Engineer: The target is a co-chaperone DjlA N-terminal domain-containing protein from Cytophagales: MEENINTPPKKTAPLYAPQNEQEAWIAIMNAFIAVDGNVADEELDVLSDTLAKNPLFQGHDVLAYSRKVFYKQAQLGSKQMIDNSVEWIAPEHKPRLFAHTIQLALSDGVVIDKEAELVKYLYSALDLEEELAHRLIDEVLLDHNGSDAPAPTGTPLTPR

The starting design is a 92-residue minibinder: SAEEQAEALIQALESELEEVGGFLERLEEIAKNGDKAAFKELVKEHGGFPELYIDETSTDEELQEAISKLMKAIRALRRFLRRLVRRQIARL

Backbone model:
């Protein structure tokens, strides 16, 4: 075995750590919004509506959290933001957060490969059971398809 | 009061938009000039981006990619902050 510790990395990605659960929610949701570097207005509408309506955020400086998160996402990318944030999410909040990320993936009418891959990454990182994750996906799809919005196109969120 | 909270949100938004706009203008100038040293200093000044590392050995292509990523994020943040504040005020 070759010992490779003699060549330290020339650069390391900065660590990201949310300050609390509220920032972690923003980080995980924004990871989906910005997964391919392009940000759709429909996705920003979902995030802003969530932050304004969900009591979890009442009394919090979500503008400051959002600035930090958006800048860190630009440096670290979606998987690292998720990895560093999931431990902050209360277990009882994980299903609802996952459902919000599905809502985000559907919001502009096209699910791209990167979003579908990130959905699989997230439910594993949140330690959700597969059947629950599939049920949550199905529920959000039913709500989406029952609305005025066109049916989503692109990569299916589940194999089935 | 609801009026006082709305006024504070608007003032917070205006402060953030001014900072974001100034940052975008500096990035646009750096991109036009290909100024790697200025980019390095700008990132350092804005402590919320530890080390998008660009130095004199970086290529112009690497600089433009770093700027493009950062500008996309900052433009998205600007669009988001307006939406968020409007919704927060509507719920007062």
């Amino acid at each position: 075995m070759e010992e490779n510790i003699n060549t330290p990395p020339k650069k390391t990605a900065p660590l990201y750590a949310p300050q609390n659960e509220q920032e972690a929610w923003i980080a995980i949701m924004n990871a989906f919004i910005a997964v391919d570097g392009n940000v759709a207005d429909e996705e920003l509408d979902v995030l802003s509506d969530t932050l304004a309506k969900n009591p979890l955020f009442q009394g919090h400086d979500v503008l400051a959290y959002s600035r930090k998160v958006f800048y860190k996402q630009a440096q670290l990318g979606s998987k690292q933001m998720i990895d560093n944030s999931v431990e902050w999410i209360a277990p009882e909040h994980k299903p609802r957060l996952f459902a919000h990320t599905i809502q985000l993936a559907l919001s502009d009418g096209v699910v791209i490969d990167k979003e579908a891959e990130l959905v699989k990454y997230l439910y594993s990182a949140l330690d959700l059971e597969e059947e629950l994750a599939h049920r949550l996906i199905d529920e959000v799809l039913l709500d989406h398809n029952g609305s005025d919005a066109p049916a989503p196109t692109g990569t299916p969120l589940t194999p089935r | 009061s609801a009026e006082e909270q709305a006024e504070a949100l608007i003032q917070a938004l205006e402060s953030e938009l001014e900072e974001v706009g100034g940052f975008l203008e500096r990035l646009e100038e750096i991109a036009k000039n290909g100024d790697k040293a200025a980019f390095k200093e700008l990132v350092k000044e804005h402590g919320g981006f530890p080390e998008l590392y660009i130095d004199e050995t970086s290529t112009d292509e690497e600089l433009q990619e770093a700027i493009s990523k950062l500008m996309k994020a900052i433009r998205a943040l600007r669009r988001f902050l307006r939406r968020l504040v409007r919704r927060q005020i509507a719920r007062l």

How does it sit?

Analyst: Every structure and outcome here is an unverified prediction, computed rather than measured. The binder lays helix 3 across a mostly helical site. Its Leu77, Phe80 and Leu84 cover a largely hydrophobic patch including the target's Leu44, Leu51, Leu63 and Phe70. Its Arg79, Arg83 and Arg87 pair with the target's Asp41, Asp45 and Asp49. From helix 1, Glu16 and Glu19 reach the target's Arg67.

Engineer: Is Leu77Val+Phe80Leu+Arg91Tyr a gain or a loss for binding?

Analyst: A predicted loss. On helix 3, the smaller Val77 and Leu80 both give up the target's Ser66, and Leu80 also leaves Ser48 and Leu51. Tyr91 lacks arginine's hydrogen bond to the target's Ala52 backbone. Thinner packing is a plausible cause, though no single change can be blamed.

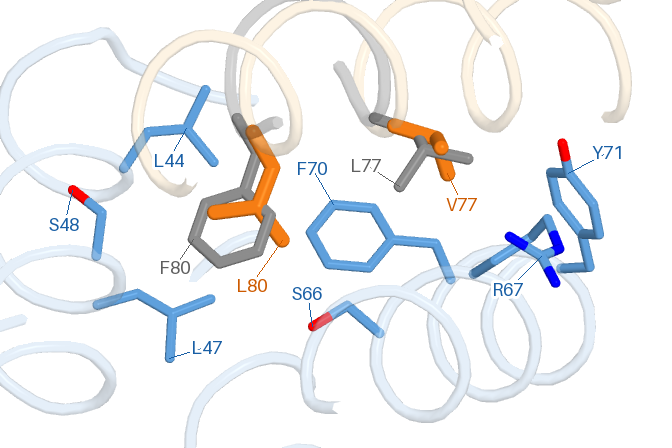
Phe80Leu and Leu77Val, old side chains gray and new ones orange, with target residues including Leu44, Phe70 and Tyr71 in blue. These views use one predicted model apiece and draw its polar contacts as dashes; a bond that most other predictions lack is treated as absent in the text.

Engineer: With Pro50Ala, does the binder hold on any differently?

Analyst: Yes, it is expected to lose hold. This loop proline only grazes the target, and alanine makes no lasting contact. Farther away, the binder's Leu84 leaves the target's Leu51, Val62 and Leu63. Proline's rigid ring may help set the loop's shape.

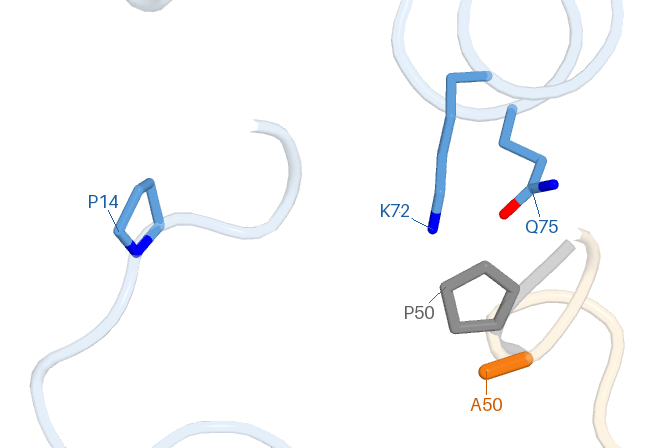
Pro50Ala with the target's Pro14, Lys72 and Gln75.

Engineer: Is binding preserved in Phe23Leu+Leu84Lys+Gln88Phe?

Analyst: No, predicted binding is greatly reduced, and the binder has no reliable placement. Originally, Phe23 on helix 1 meets the target's Tyr71, while Leu84 and Gln88 on helix 3 meet the hydrophobic patch and Ala52, respectively. A lysine charge among nonpolar groups could be costly, but that change isn't isolated.

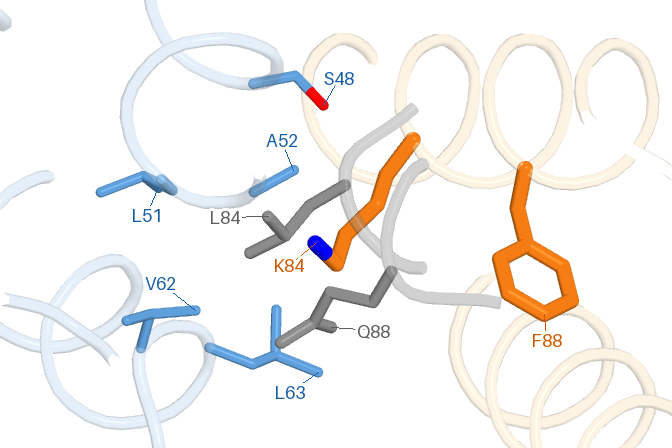
Leu84Lys and Gln88Phe with the target's Leu51, Ala52, Val62 and Leu63.

Engineer: Can Gly48Glu+Leu52His+Arg79Asn out-bind the parent sequence?

Analyst: No, it falls short in the predictions. In the loop, Glu48 gains contact with the target's Tyr71, and His52 stays as marginal as leucine. On helix 3, Asn79 loses the salt bridge to the target's Asp41 and the hydrogen bond to Val39's backbone, which may outweigh that gain.

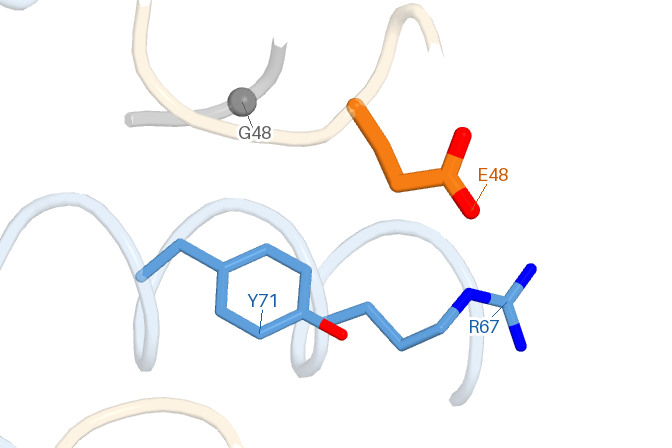
Gly48Glu with the target's Arg67 and Tyr71.

Engineer: Does Phe80Lys favor binding or disfavor it?

Analyst: It strongly disfavors modelled binding, leaving no dependable pose. The binder's Phe80 occupies a pocket lined by the target's Leu44, Leu47, Leu51 and Phe70. Lysine would probably bury a charge there while filling the space poorly.

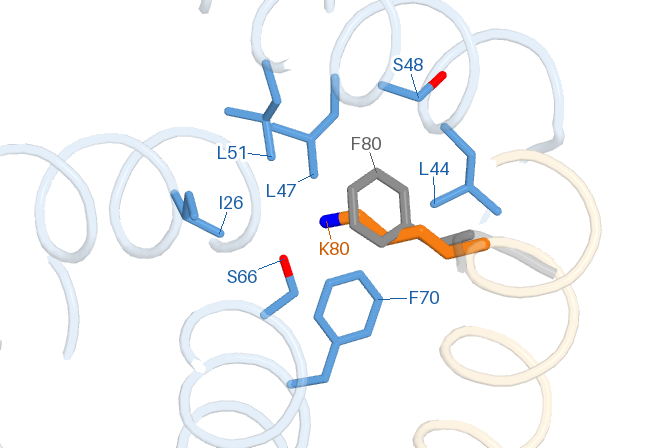
Phe80Lys, laid onto the earlier design's pose, with the target's Leu44, Leu47, Leu51 and Phe70.

Engineer: Does Phe80Trp improve or worsen binding?

Analyst: It worsens predicted binding sharply, again without a trustworthy pose. Tryptophan keeps the aromatic character, so its larger double ring is presumably too bulky or awkwardly shaped for this pocket.

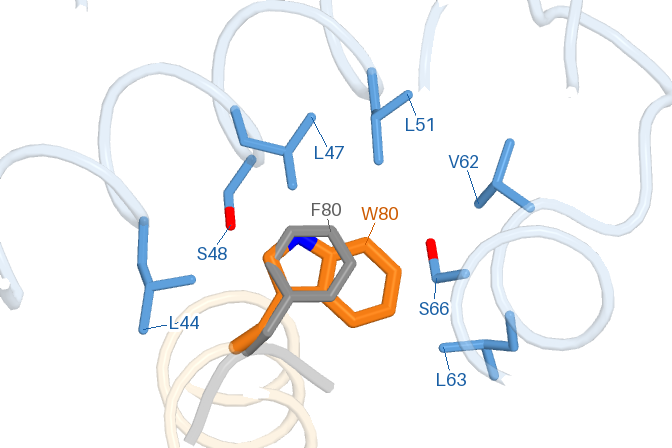
Phe80Trp with the target's Leu44, Leu47, Leu51 and Leu63.

Engineer: Would you call Ile74Phe a gain or a loss?

Analyst: A large computed loss. Either side chain on helix 3 touches the target's Tyr71, but with phenylalanine the binder's Phe23 loses Tyr71, and its Leu84 loses the target's Leu51 and Val62. The added bulk may disturb how the helices sit.

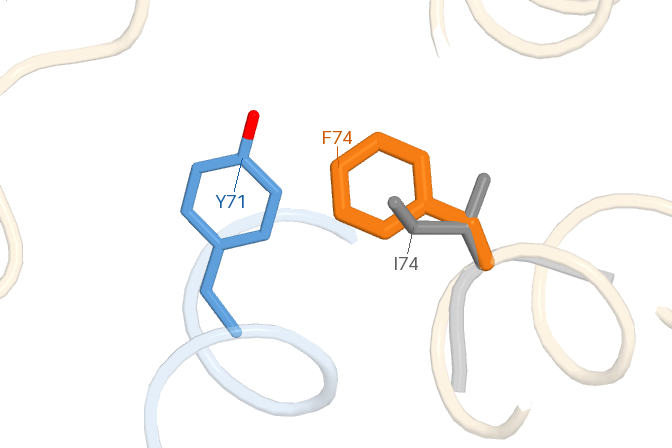
Ile74Phe with the target's Tyr71.

Engineer: If we swap in Leu84Met, does the hold change?

Analyst: Yes, the predicted hold weakens. Leucine nestles against the target's Ser48, Leu51, Val62 and Leu63, whereas methionine only brushes the last two. The binder's Leu81 and Val85 also leave Leu63. Hydrophobicity alone apparently doesn't ensure a fit here.

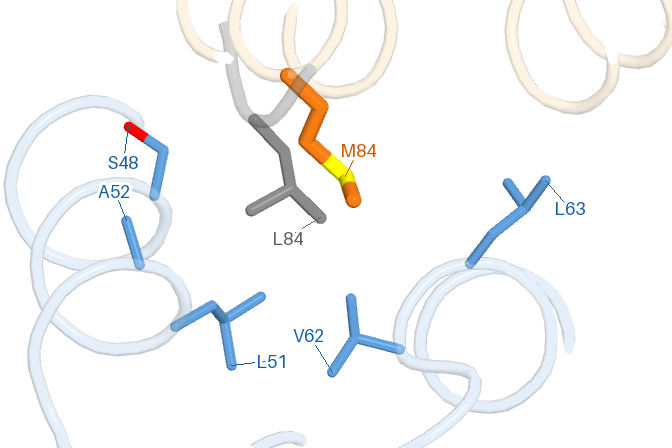
Leu84Met with the target's Leu51, Val62 and Leu63.

Engineer: Does binding survive Arg91Lys?

Analyst: Yes, predicted binding is essentially preserved. At the end of helix 3, lysine keeps the hydrogen bond to the target's Ala52 backbone but loses the packing against Ala52 and Lys53, which seems dispensable. The parent sequence stays unchanged.

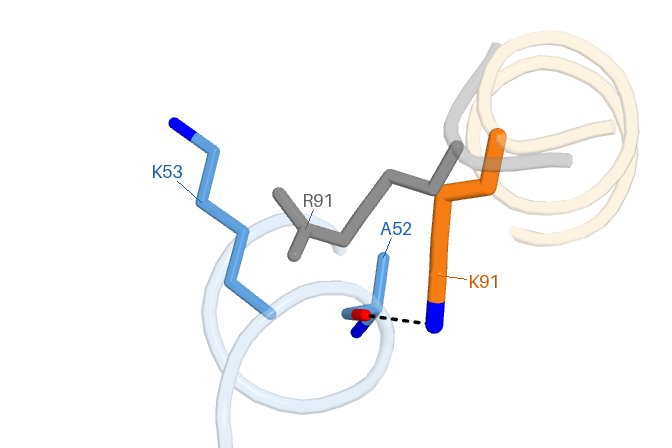
Arg91Lys with the target's Ala52 and Lys53.

Engineer: Can Leu77Val alone beat the parent sequence?

Analyst: No, it is predicted to fall far short, with no convincing pose. The binder's Leu77 spans the target's Ser66, Arg67, Phe70 and Tyr71. Valine has less reach and suits helices less well. Why the earlier combination containing it suffers less is unclear.

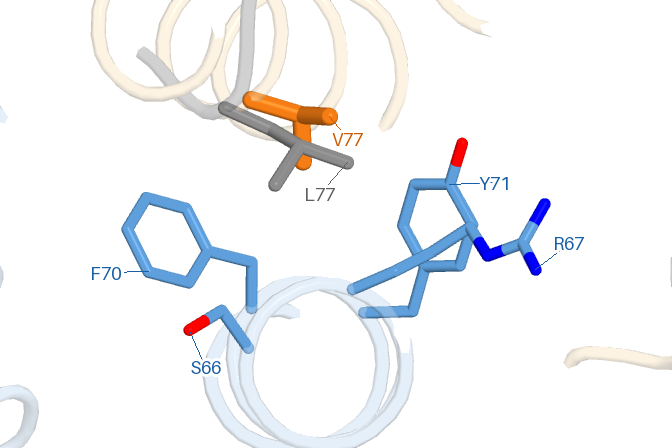
Leu77Val with the target's Ser66, Arg67, Phe70 and Tyr71.

Engineer: Does Leu52Ile+Leu84His+Arg91Ala favor binding?

Analyst: It looks neutral in the predictions, so it isn't kept. Ile52 remains peripheral in the loop, and Ala91 lets go of the target. His84 trades leucine's hydrophobic contacts for a hydrogen bond to the target's Ser48. That may compensate, suggesting this position can accept some polarity.

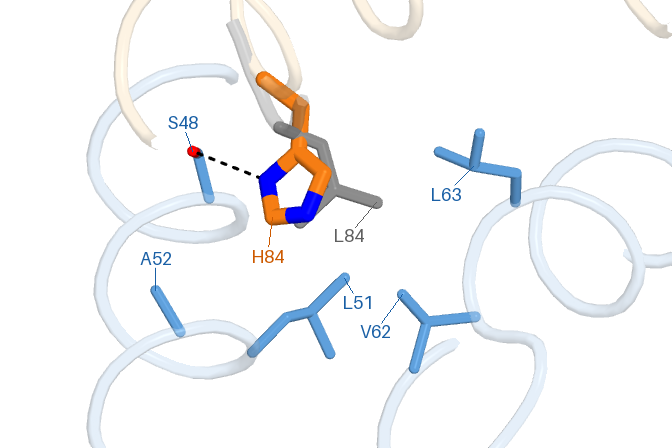
Leu84His with the target's Ser48, Leu51, Val62 and Leu63.

Engineer: Is binding better or worse with Leu81Arg?

Analyst: Worse, as modelled. On helix 3, leucine rests against the target's Leu63. Arginine hydrogen-bonds to that residue's backbone and to Ser66, but brings positive charge close to the target's Arg67. Repulsion may explain why the pose shifts and the binder's Phe23 and Ile74 leave Tyr71.

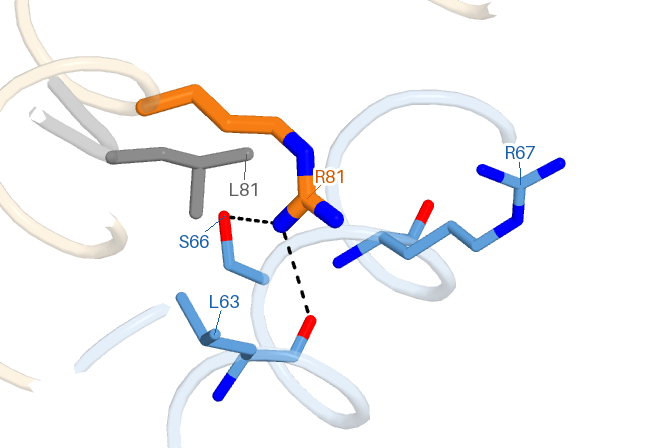
Leu81Arg with the target's Leu63, Ser66 and Arg67.

Engineer: Is Ala73Gln+Ile74Tyr+Arg87Tyr a gain or a loss?

Analyst: A large predicted loss. Along helix 3, Gln73 gains firmer contact with the target's Ala74, and Tyr74 retains Tyr71. Tyr87 touches the target's Ser48 and Ala52 but cannot replace the salt bridges to Asp45 and Asp49. Both lost charge pairing and another ring at position 74 are suspects.

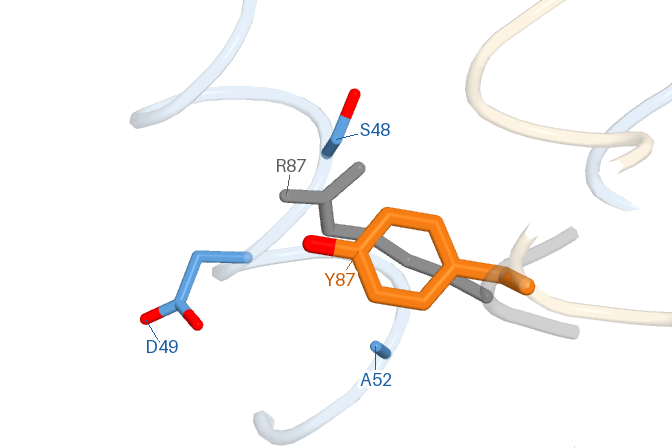
Arg87Tyr, with the old binder laid onto the new pose, and the target's Ser48, Asp49 and Ala52.

Engineer: Does Ala76Leu+Leu77Val+Arg79Ile alter the binder's hold?

Analyst: Yes, it is expected to hold far less well. On helix 3, Leu76 loses alanine's contacts with the target's Val39 and Phe70, Val77 loses Ser66 and Arg67, and Ile79 abandons Val39, Asp41 and Leu44. Leu77Val is damaging alone, so the others' share is uncertain.

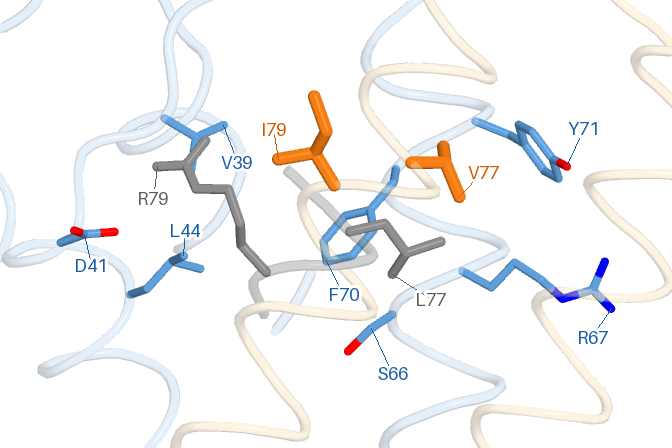
Leu77Val and Arg79Ile with the target's Val39, Asp41, Phe70 and Tyr71.

Engineer: Is binding maintained with Ala12Tyr+Leu84Met+Arg87Met?

Analyst: No, computed binding is reduced. Tyr12 on helix 1 meets the target's Leu63 more fully than alanine does, but Met84 again makes only glancing contact. Met87 stays beside the target's Ser48 and Asp49 without arginine's salt bridges. The new packing apparently cannot offset these losses.

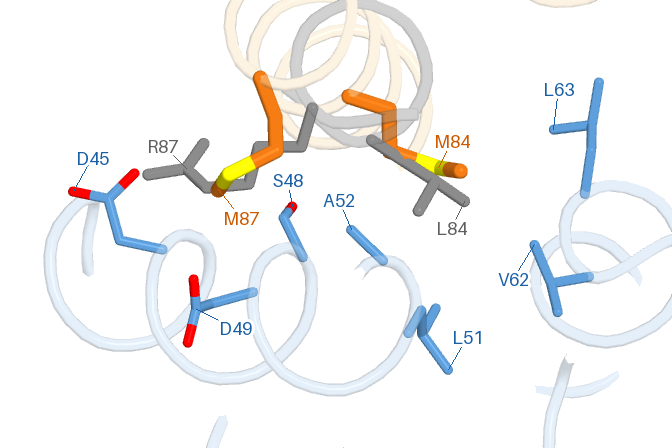
Arg87Met and Leu84Met with the target's Asp45, Asp49, Val62 and Leu63.

Engineer: Can Glu19Thr out-bind the parent sequence?

Analyst: Yes, it is predicted to, and this candidate becomes the parent sequence. On helix 1, threonine gives up the salt bridge to the target's Arg67 and makes no lasting contact. The binder's Leu13 and Pro50 gain the target's Leu63 and Tyr71, respectively, while some other packing disappears, including Phe23 against Tyr71. The contacts don't clearly explain the improvement.

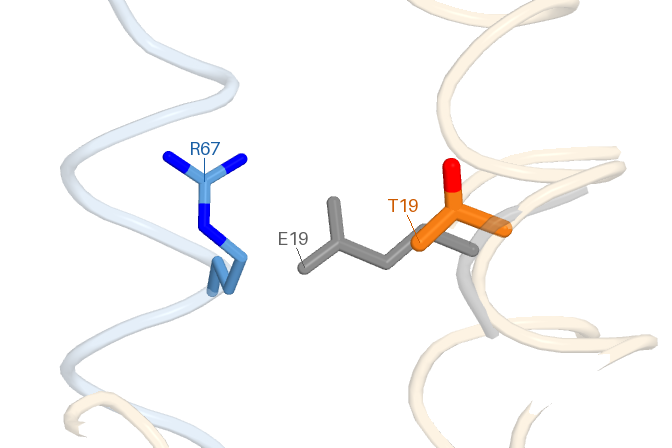
Glu19Thr with the target's Arg67.

Engineer: On that background, does Phe23Asp+His46Asn+Gly48Leu favor binding or disfavor it?

Analyst: It favors predicted binding, and all these changes join the parent sequence. Position 23 on helix 1 is off the target before and after. In the loop, Asn46 newly skims the target's Arg67, while Leu48, replacing a glycine that only grazes Tyr71, lies against Arg67 and Lys68. Their long side chains offer nonpolar surface that suits leucine, though no change can be credited alone.

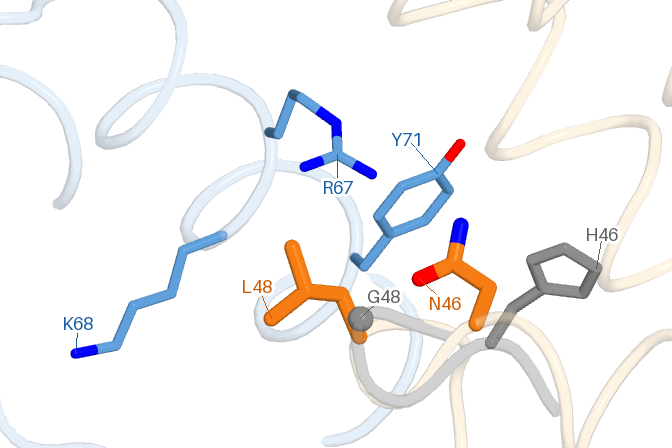
Gly48Leu and His46Asn with the target's Arg67, Lys68 and Tyr71.

Engineer: Does Phe80Tyr improve or worsen binding?

Analyst: Neither; the prediction is about level, so phenylalanine stays. Tyrosine keeps most pocket contacts and adds a hydrogen bond to the target's Ser66, but loses Leu51. A similarly sized ring seems to fit, with its hydroxyl finding a partner.

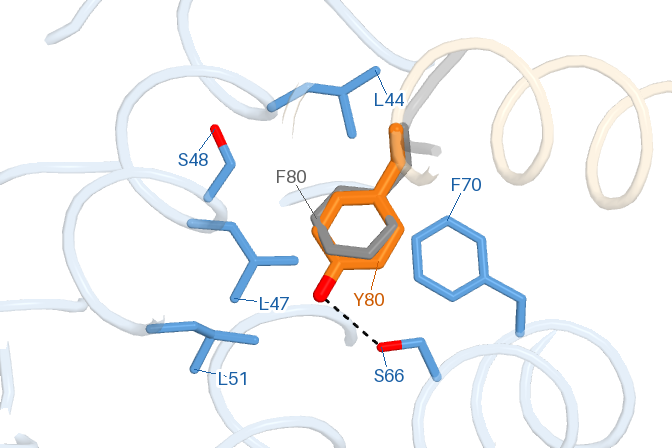
Phe80Tyr with the target's Leu44, Leu51, Ser66 and Phe70.

Engineer: Which design comes out best overall?

Analyst: The one carrying Glu19Thr+Phe23Asp+His46Asn+Gly48Leu, predicted to bind far better than the start, with a confidently modelled interface: SAEEQAEALIQALESELETVGGDLERLEEIAKNGDKAAFKELVKENGLFPELYIDETSTDEELQEAISKLMKAIRALRRFLRRLVRRQIARL

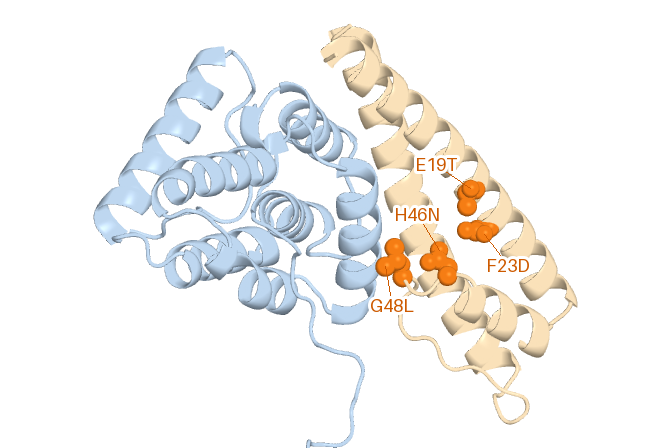
The whole final complex, target pale blue and binder pale orange, with side chains that differ from the start as orange spheres.

Engineer: So what does this target want from a binder?

Analyst: The predictions favor a helix with phenylalanine or tyrosine at position 80, in the pocket around the target's Leu44, Leu47 and Phe70. They favor leucine at binder positions 77 and 81, and isoleucine at 74 against the target's Tyr71. Leucine suits position 84, although histidine is tolerated in one combination.

The best design keeps Arg79, Arg83 and Arg87 facing the target's aspartates, with support for Arg79 and Arg87 coming only from combined changes. Around the target's Arg67, the predictions favor threonine over glutamate at binder position 19 and, less certainly, leucine at 48. Position 91 appears forgiving.

They disfavor lysine or tryptophan at binder position 80, valine at 77, aromatic bulk at 74, methionine at 84, arginine at 81 beside the target's Arg67, and alanine in place of the loop's Pro50.